Researcher: The target is an AraC effector-binding domain-containing protein from Streptococcus.

Target sequence: MLSFQIVEKPAMILAGVTLENVKSNQECPKLWEKLHKQYNPSKLKEKGIQQAIGICKTQPDFRFDYSATYRVETSVQAPKGLEIIRIPSATYAVISVKGPMPSSLQETWRKIIQGFFRENNLKPANSPNLEIYSSQHPQDTDYQMEIWLAIADITNKSKTNLI

Starting nanobody: EVQLLESGGGEVQPGGSLRLSCAASGFTFDKYWMSWYRQAPGKQREWVSVINNYGRTAYAESVKGRFTISRDNAKNTLYLQMSSLRAEDTAVYYCARLDFGGPVPEPSSWGQGTLVTVKP

Folding the sequences together gives this model.
């Protein structure tokens, strides 16, 4: 079973590119490769833009959109040519992903889809799920990142159940 | 070894009905999303329908309201009930197991297919 924490997170401003109607998970790392050729990661780091976030959005008809983004504090900070994406505050199940990429992330996603919500009596929300990448080297054996799974606000349901 | 075996194809008249079955073995069936695809002569294989491991479904617009996907986890079997069949539904229908090597569900195993012919 995956370990996780329930966390409320504030709204975020992200800058990046979106690939619509993704058919293969292999398209996502190719999008990041393309992005990193246009926006040098070292120069972004010098400007204080260090947090890379994958936005994972499944449509009601199971079509999937993926955005490769960087977190910014304000829209003015966003590198030119990138789309501004605003994520509202939301409640997440935060899952720690441990181990070298890409297998650690792949195995974690498989476990999530195979039973995470049912096993933990959680309800998915309509908000996007997020991949929160680490600044560690992806091949490190102790590499850590997070997946944030948007969930229905259980705080409100808990207060309702007190009636 | 993962095996998917479709059955139930055949010839029908327009407006007719067929029920396709896909017998699955070699994996824990109830942990996987399952899907139907079809391939008409001279065309690329196209998605028809999906059912996830919780029973939630989605359909291609061209079959919505006419086709119903279902699964029986006790029998390790996927079904496609097709009704109001049309000439354009003529195709080889494939059962697919979807896997998640990331957030995108994608086919990881295929059946050999079953032919559905709707006579003009």
């Amino acid at each position: 079973m995956l370990s996780f924490q329930i966390v409320e997170k504030p709204a975020m401003i992200l800058a990046g590119v979106t690939l619509e109607n993704v058919k293969s998970n292999q398209e996502c790392p190719k999008l990041w490769e393309k992005l990193h050729k246009q926006y040098n990661p070292s120069k972004l780091k010098e400007k204080g833009i260090q947090q890379a976030i994958g936005i994972c959005k499944t449509q009601p008809d199971f079509r999937f959109d993926y955005s490769a983004t960087y977190r910014v504090e304000t829209s003015v900070q966003a590198p030119k040519g990138l789309e501004i994406i605003r994520i509202p505050s939301a409640t997440y199940a935060v899952i720690s992903v441990k181990g070298p990429m890409p297998s650690s992330l792949q195995e974690t996603w498989r476990k999530i889809i195979q039973g995470f919500f049912r096993e933990n009596n959680l309800k998915p929300a309509n908000s996007p799920n997020l991949e929160i990448y680490s600044s560690q080297h992806p091949q490190d054996t102790d590499y850590q990142m997070e997946i944030w799974l948007a969930i229905a606000d259980i705080t409100n349901k808990s207060k309702t159940n007190l009636i | 070894e993962v095996q998917l075996l479709e059955s139930g194809g055949g010839e029908v008249q327009p407006g007719g009905s067929l029920r396709l079955s896909c017998a699955a073995s070699g994996f824990t069936f109830d942990k996987y999303w399952m899907s139907w695809y079809r391939q008409a002569p001279g065309k690329q294989r196209e998605w028809v329908s999906v059912i996830n491991n919780y029973g939630r479904t989605a359909y291609a617009e061209s079959v919505k309201g006419r086709f119903t996907i279902s699964r029986d986890n006790a029998k390790n079997t996927l079904y496609l009930q097709m009704s109001s069949l049309r000439a354009e539904d003529t195709a080889v229908y494939y059962c697919a197991r979807l896997d998640f090597g990331g957030p995108v569900p994608e086919p990881s195993s295929w059946g050999q297919g079953t032919l559905v012919t709707v006579k003009p």

How does the binder sit?

Modeller: Nothing here has been made or tested; structures and outcomes alike are predictions. Binder W33 in CDR1 and V50, R56 and A58 in CDR2 gather around target F62. In CDR3, P103 lies against target C56, F64 and W109, while V104 and E106 hydrogen-bond to target N25.

Researcher: Would you keep or drop a variant with Y32->E in CDR1 and G101->L in CDR3?

Modeller: Drop it; predicted binding suffers. Both original residues only graze the target. E32 now hydrogen-bonds to target Q114 and L101 rests on target Q106, so the contacts don't explain the loss.

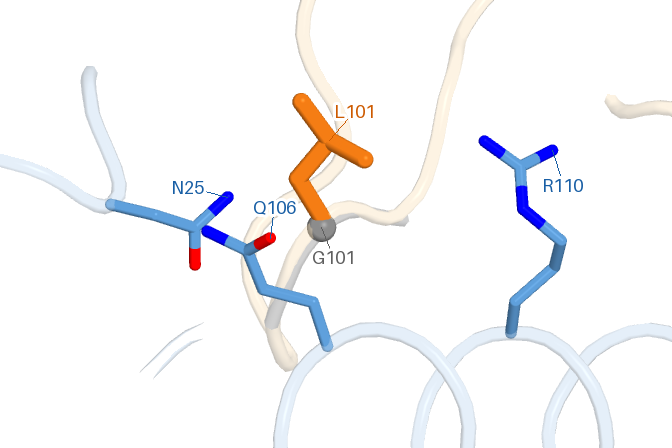
G101->L, with the old side chain gray, the new one orange, and target N25, Q106 and R110 blue. Only one of the repeated predictions is pictured each time, with dashes for its possible hydrogen bonds; a bond that most other predictions lack is treated as absent in the text.

Researcher: Choose a label for R56->E with V104->P: beneficial, detrimental or neutral.

Modeller: Detrimental, by prediction. Binder position 56 nearly loses touch with target F62. P104 keeps target V22 and F64 but gives up K23, S24 and N25. Proline has no backbone NH, which may explain why valine's backbone hydrogen bond to N25 disappears.

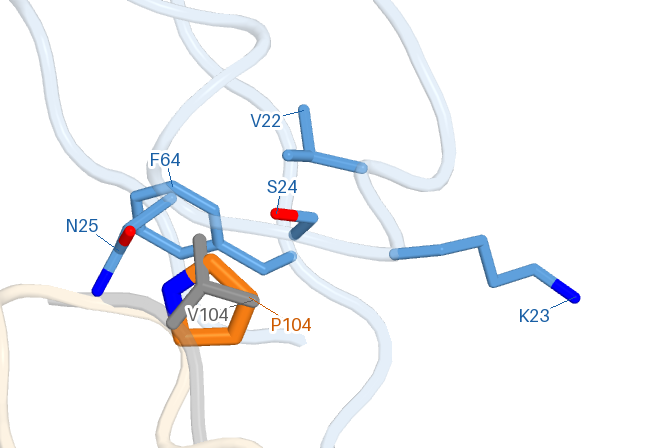
V104->P beside target V22, K23, S24, N25 and F64.

Researcher: Does it bind better with R56->K and V104->E?

Modeller: No, it is predicted to be far worse. No reliable pose emerges, so the new contacts are unknown. A charge may be poorly tolerated where valine meets the target's hydrophobic V22 and F64.

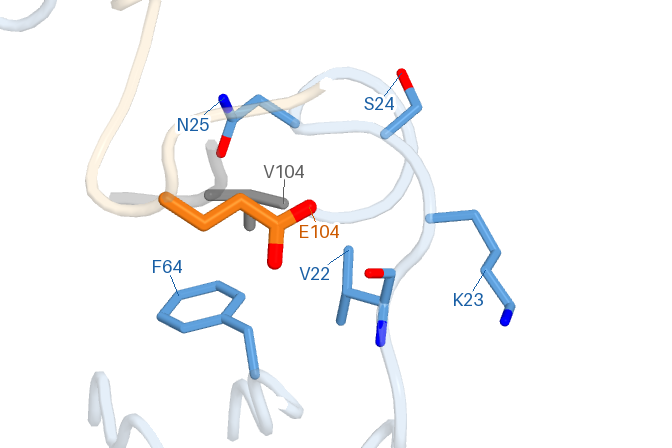
V104->E with target V22, N25 and F64.

Researcher: Would V50->I and N53->L, both in CDR2, make binding worse or better?

Modeller: Better, in the model, so this becomes the current lead. I50 keeps valine's contact with target F62 while offering more hydrophobic surface. L53 trades asparagine's hydrogen bonds to the target backbone at I113 and Q114 for packing against Q114. Binder K31 also gains a salt bridge to target E119, and W33 reaches target I163. Neither edit can be credited alone.

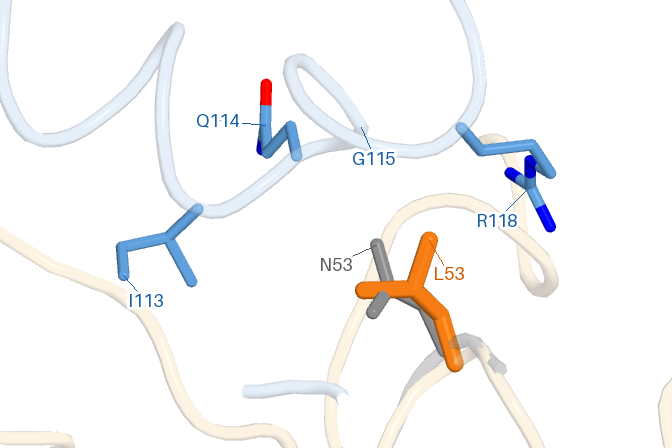
N53->L beside target I113, Q114, G115 and R118.

Researcher: Any binding penalty from adding R56->E and G101->L to that lead?

Modeller: Yes, a predicted penalty. E56 retains contact with target F62 and L101 adds packing against target Q106, but binder K31 loses its salt bridge. Glutamate might also be unwelcome near the target's acidic D61.

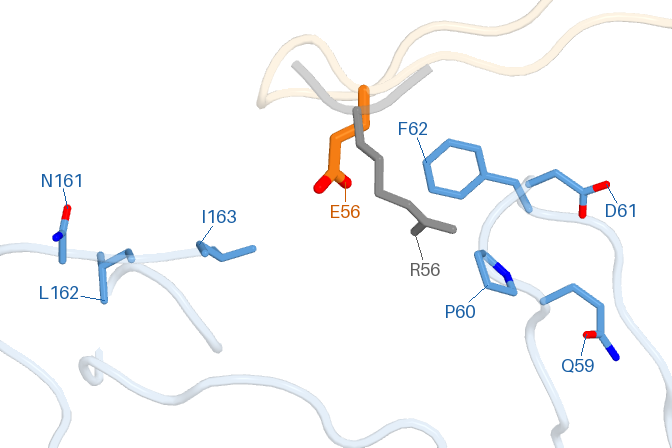
R56->E with target P60, D61, F62 and I163.

Researcher: Gain, loss or no change from L53->R with R56->S?

Modeller: A large predicted loss. R53 replaces leucine's packing against target Q114 with a hydrogen bond to its backbone, and S56 still meets target F62. Binder E106 gains packing against target N25, while K31's salt bridge goes. Losing hydrophobic contact at binder position 53 may contribute.

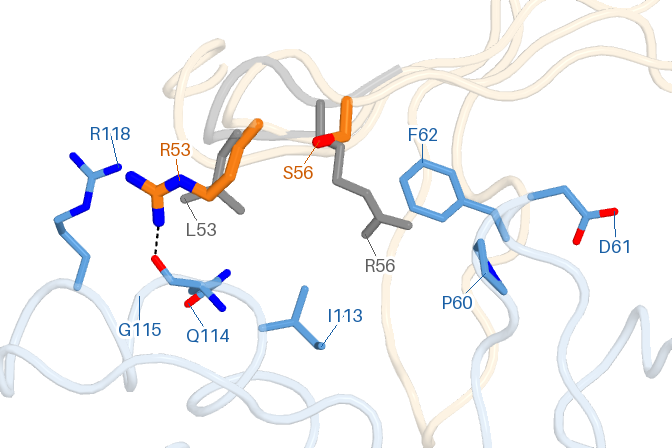
R56->S and L53->R with target D61, F62, Q114 and R118.

Researcher: Keep or drop N52->V with Y54->Q, in CDR2?

Modeller: Drop it; modelled binding suffers badly. V52 stays against target F62 but cannot make asparagine's hydrogen bond to the target's I163 backbone. Tyrosine lies against target R118 and I163, whereas Q54 only brushes R118. Binder K31's salt bridge goes too. The lost ring and hydrogen bond could both matter.

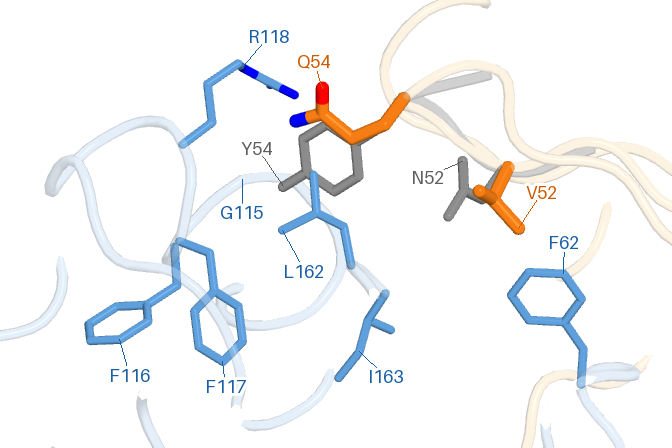
Y54->Q and N52->V with target F62, R118 and I163.

Researcher: Is K31->L in CDR1, together with G101->L, beneficial, detrimental or neutral?

Modeller: Strongly detrimental, as computed. L31 cannot form lysine's salt bridge to target E119 and merely skims target Q114. L101 again adds contact with target Q106. The lost charge pair may be costly, as may losing glycine's flexibility.

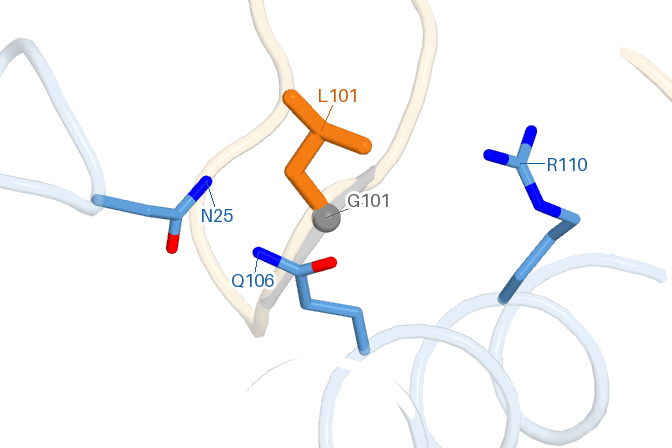
G101->L beside target N25, Q106 and R110.

Researcher: Is binding better with F100->T and E106->N, in CDR3?

Modeller: No, the prediction is worse. T100 keeps phenylalanine's contact with target I113 and adds packing and a backbone-to-backbone hydrogen bond with target R110. But the shorter N106 loses glutamate's hydrogen bonds to target S24 and N25. That, or removing the aromatic ring, may outweigh the additions.

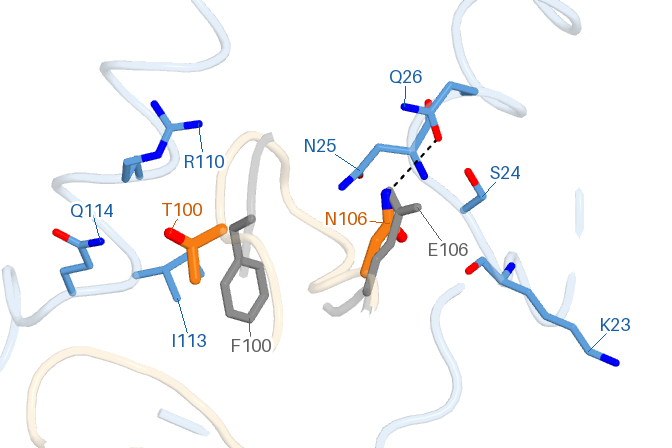
F100->T and E106->N with target S24, N25, R110 and I113.

Researcher: Hypothetically, would N52->F plus G102->Q in CDR3 make binding worse or better?

Modeller: Far worse, the model says. In the current lead, N52 contacts target F62 and I163, and G102 grazes target N25 and W109. The variant has no dependable pose to compare, so contacts can't identify the cause.

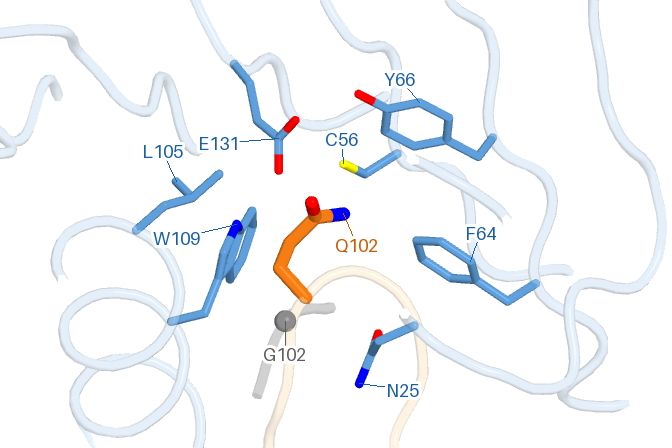
G102->Q with target N25, F64 and W109.

Researcher: Any penalty from L53->Y with T57->V, in CDR2?

Modeller: Yes, a heavy one is predicted. Y53 extends beyond leucine's contact with target Q114 to G115 and R118, while V57, like threonine, hardly reaches target F62. Binder W33 loses target I163. The bulky ring might shift the binder, but the contacts don't account for so large a loss.

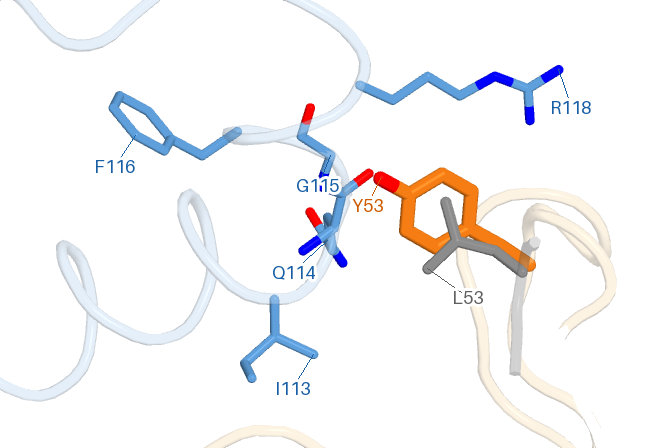
L53->Y beside target Q114, G115 and R118.

Researcher: Gain, loss or no change from L53->Y with G102->N?

Modeller: A large computed loss. Without a trustworthy pose, there is no telling what replaces leucine's packing against target Q114 or glycine's light touch on target N25 and W109.

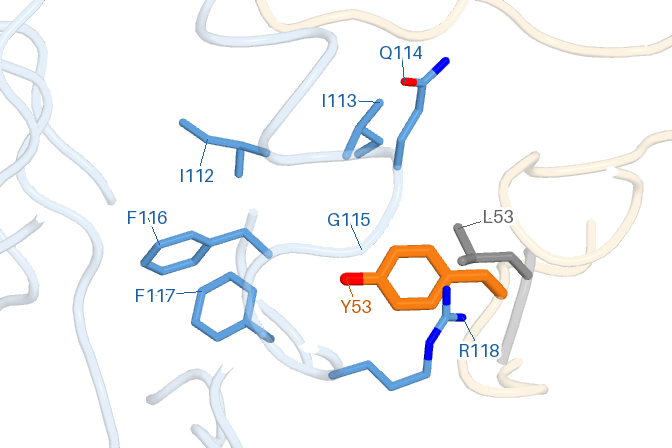
L53->Y with target I113, Q114, F117 and R118.

Researcher: Would you keep G102->F with E106->N?

Modeller: Drop it; expected binding falls sharply. Unlike glycine, F102 presses against target C56, F64 and W109, but binder P103 leaves C56 and W109 for target N25. The ring seems to displace its neighbour. N106 holds none of glutamate's contacts, and binder W33 loses target I163, although binder D30's backbone gains a hydrogen bond to target R118.

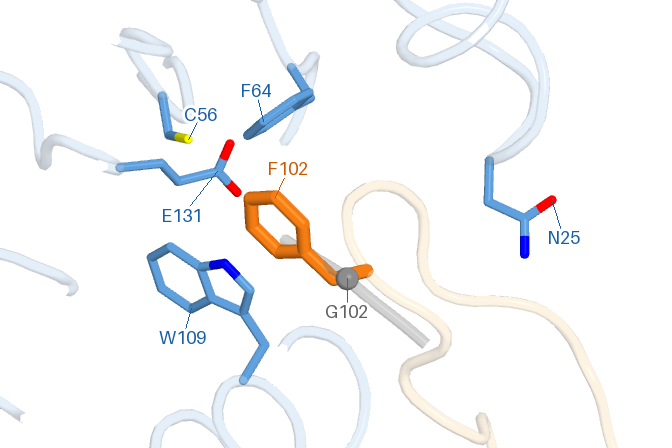
G102->F beside target C56, F64 and W109.

Researcher: Which label fits L53->F with P103->R: beneficial, detrimental or neutral?

Modeller: Severely detrimental, by prediction. F53 adds target I113, G115 and R118. R103 keeps proline's partners, adds target C28 and Y66, hydrogen-bonds to N25 and Y133, and forms a salt bridge with E131. Meanwhile binder K31, W33 and V104 lose target E119, I163 and K23, respectively. Burying a charge in a largely hydrophobic pocket may cost more than it returns, or F53 may be responsible.

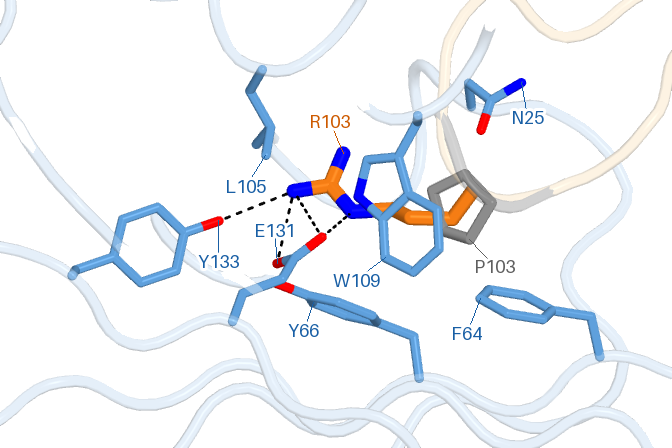
P103->R with target F64, Y66, W109, E131 and Y133.

Researcher: Does it bind better with G102->Q and P103->Y?

Modeller: Yes, predicted binding improves, and both edits join the current lead. Q102 settles against target N25 and Q106, where glycine offers little. Y103 keeps proline's partners, reaches target C28, Y66 and E131, and hydrogen-bonds to E131 and, through its backbone, N25. Tyrosine plausibly suits this pocket, offering a ring to the aromatic walls and a neutral hydroxyl to the acid, though this step isolates neither edit.

Binder D30 also gains a backbone hydrogen bond to target R118. The improvement comes despite losing binder K31's salt bridge, V104's contact with target K23 and E106's packing against target S24.

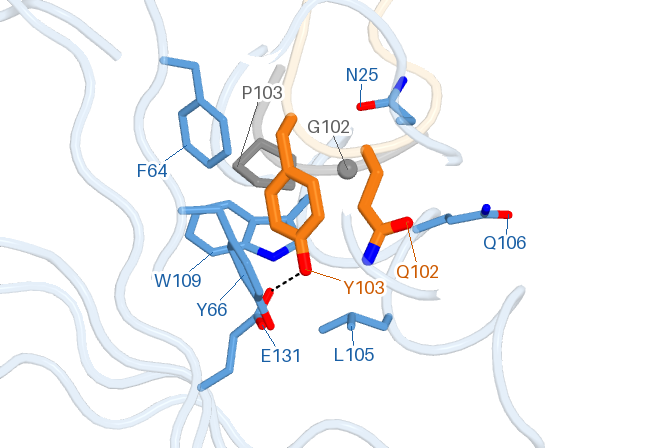
P103->Y and G102->Q with target N25, Y66, Q106, W109 and E131.

Researcher: Would L53->P with Q102->G make that lead worse or better?

Modeller: Much worse, as modelled. Binder position 53 makes only glancing contact, before and after. G102 gives up glutamine's packing, Y103 loses target C28 and Y66, and D30's hydrogen bond goes. New hydrogen bonds from binder G101 to target Q106 and binder Y103 to target K57 apparently don't compensate. Glutamine may help seat the tyrosine, though proline could also distort CDR2.

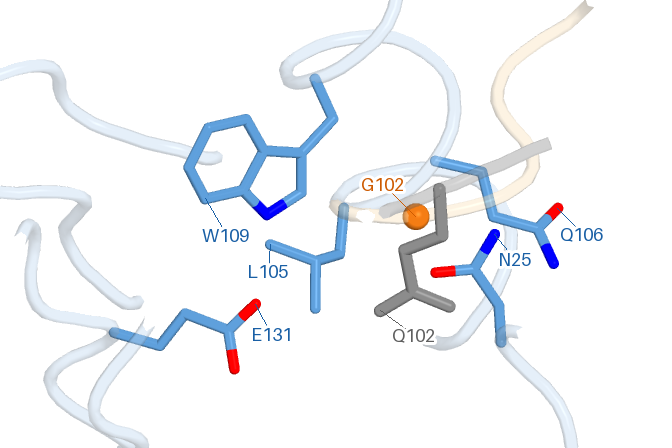
Q102->G beside target N25, Q106 and W109.

Researcher: Which design is best overall?

Modeller: The one carrying V50->I, N53->L, G102->Q and P103->Y. It has a confidently modelled interface and is predicted to bind far better than the start.

Its sequence: EVQLLESGGGEVQPGGSLRLSCAASGFTFDKYWMSWYRQAPGKQREWVSIINLYGRTAYAESVKGRFTISRDNAKNTLYLQMSSLRAEDTAVYYCARLDFGQYVPEPSSWGQGTLVTVKP

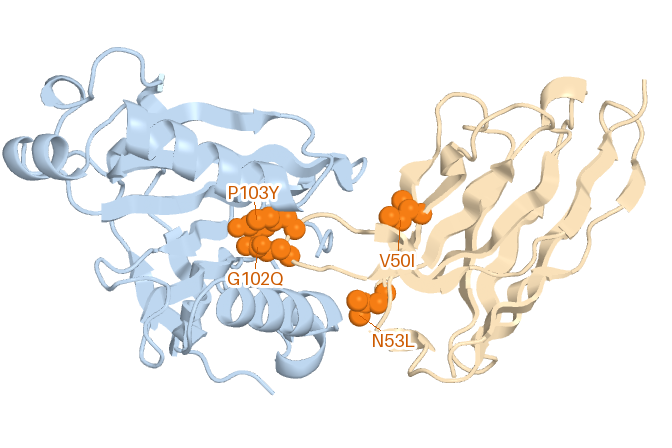
The whole final complex, target pale blue and binder pale orange, with side chains that differ from the start as orange spheres.

Researcher: What does this target want from a binder?

Modeller: Every step pairs edits, so preferences at single positions are inferences. In CDR3, the predictions favor tyrosine at 103 in the target pocket lined by F64, Y66, W109 and E131, with glutamine at 102 alongside. They favor valine at 104, covering target V22 and F64 while its backbone bonds to N25.

Around target F62, they favor hydrophobic W33 and I50 on the binder, with hydrogen-bonding N52 and long-chained R56. Along target I113 to R118, they favor the binder's aromatic F100 and Y54, with leucine at 53.

They disfavor variants with aromatics, arginine or proline at binder position 53, leucine at 101, arginine at 103, proline or glutamate at 104, or asparagine at 106. Added contacts alone don't ensure better predicted binding, especially when neighbouring residues lose theirs.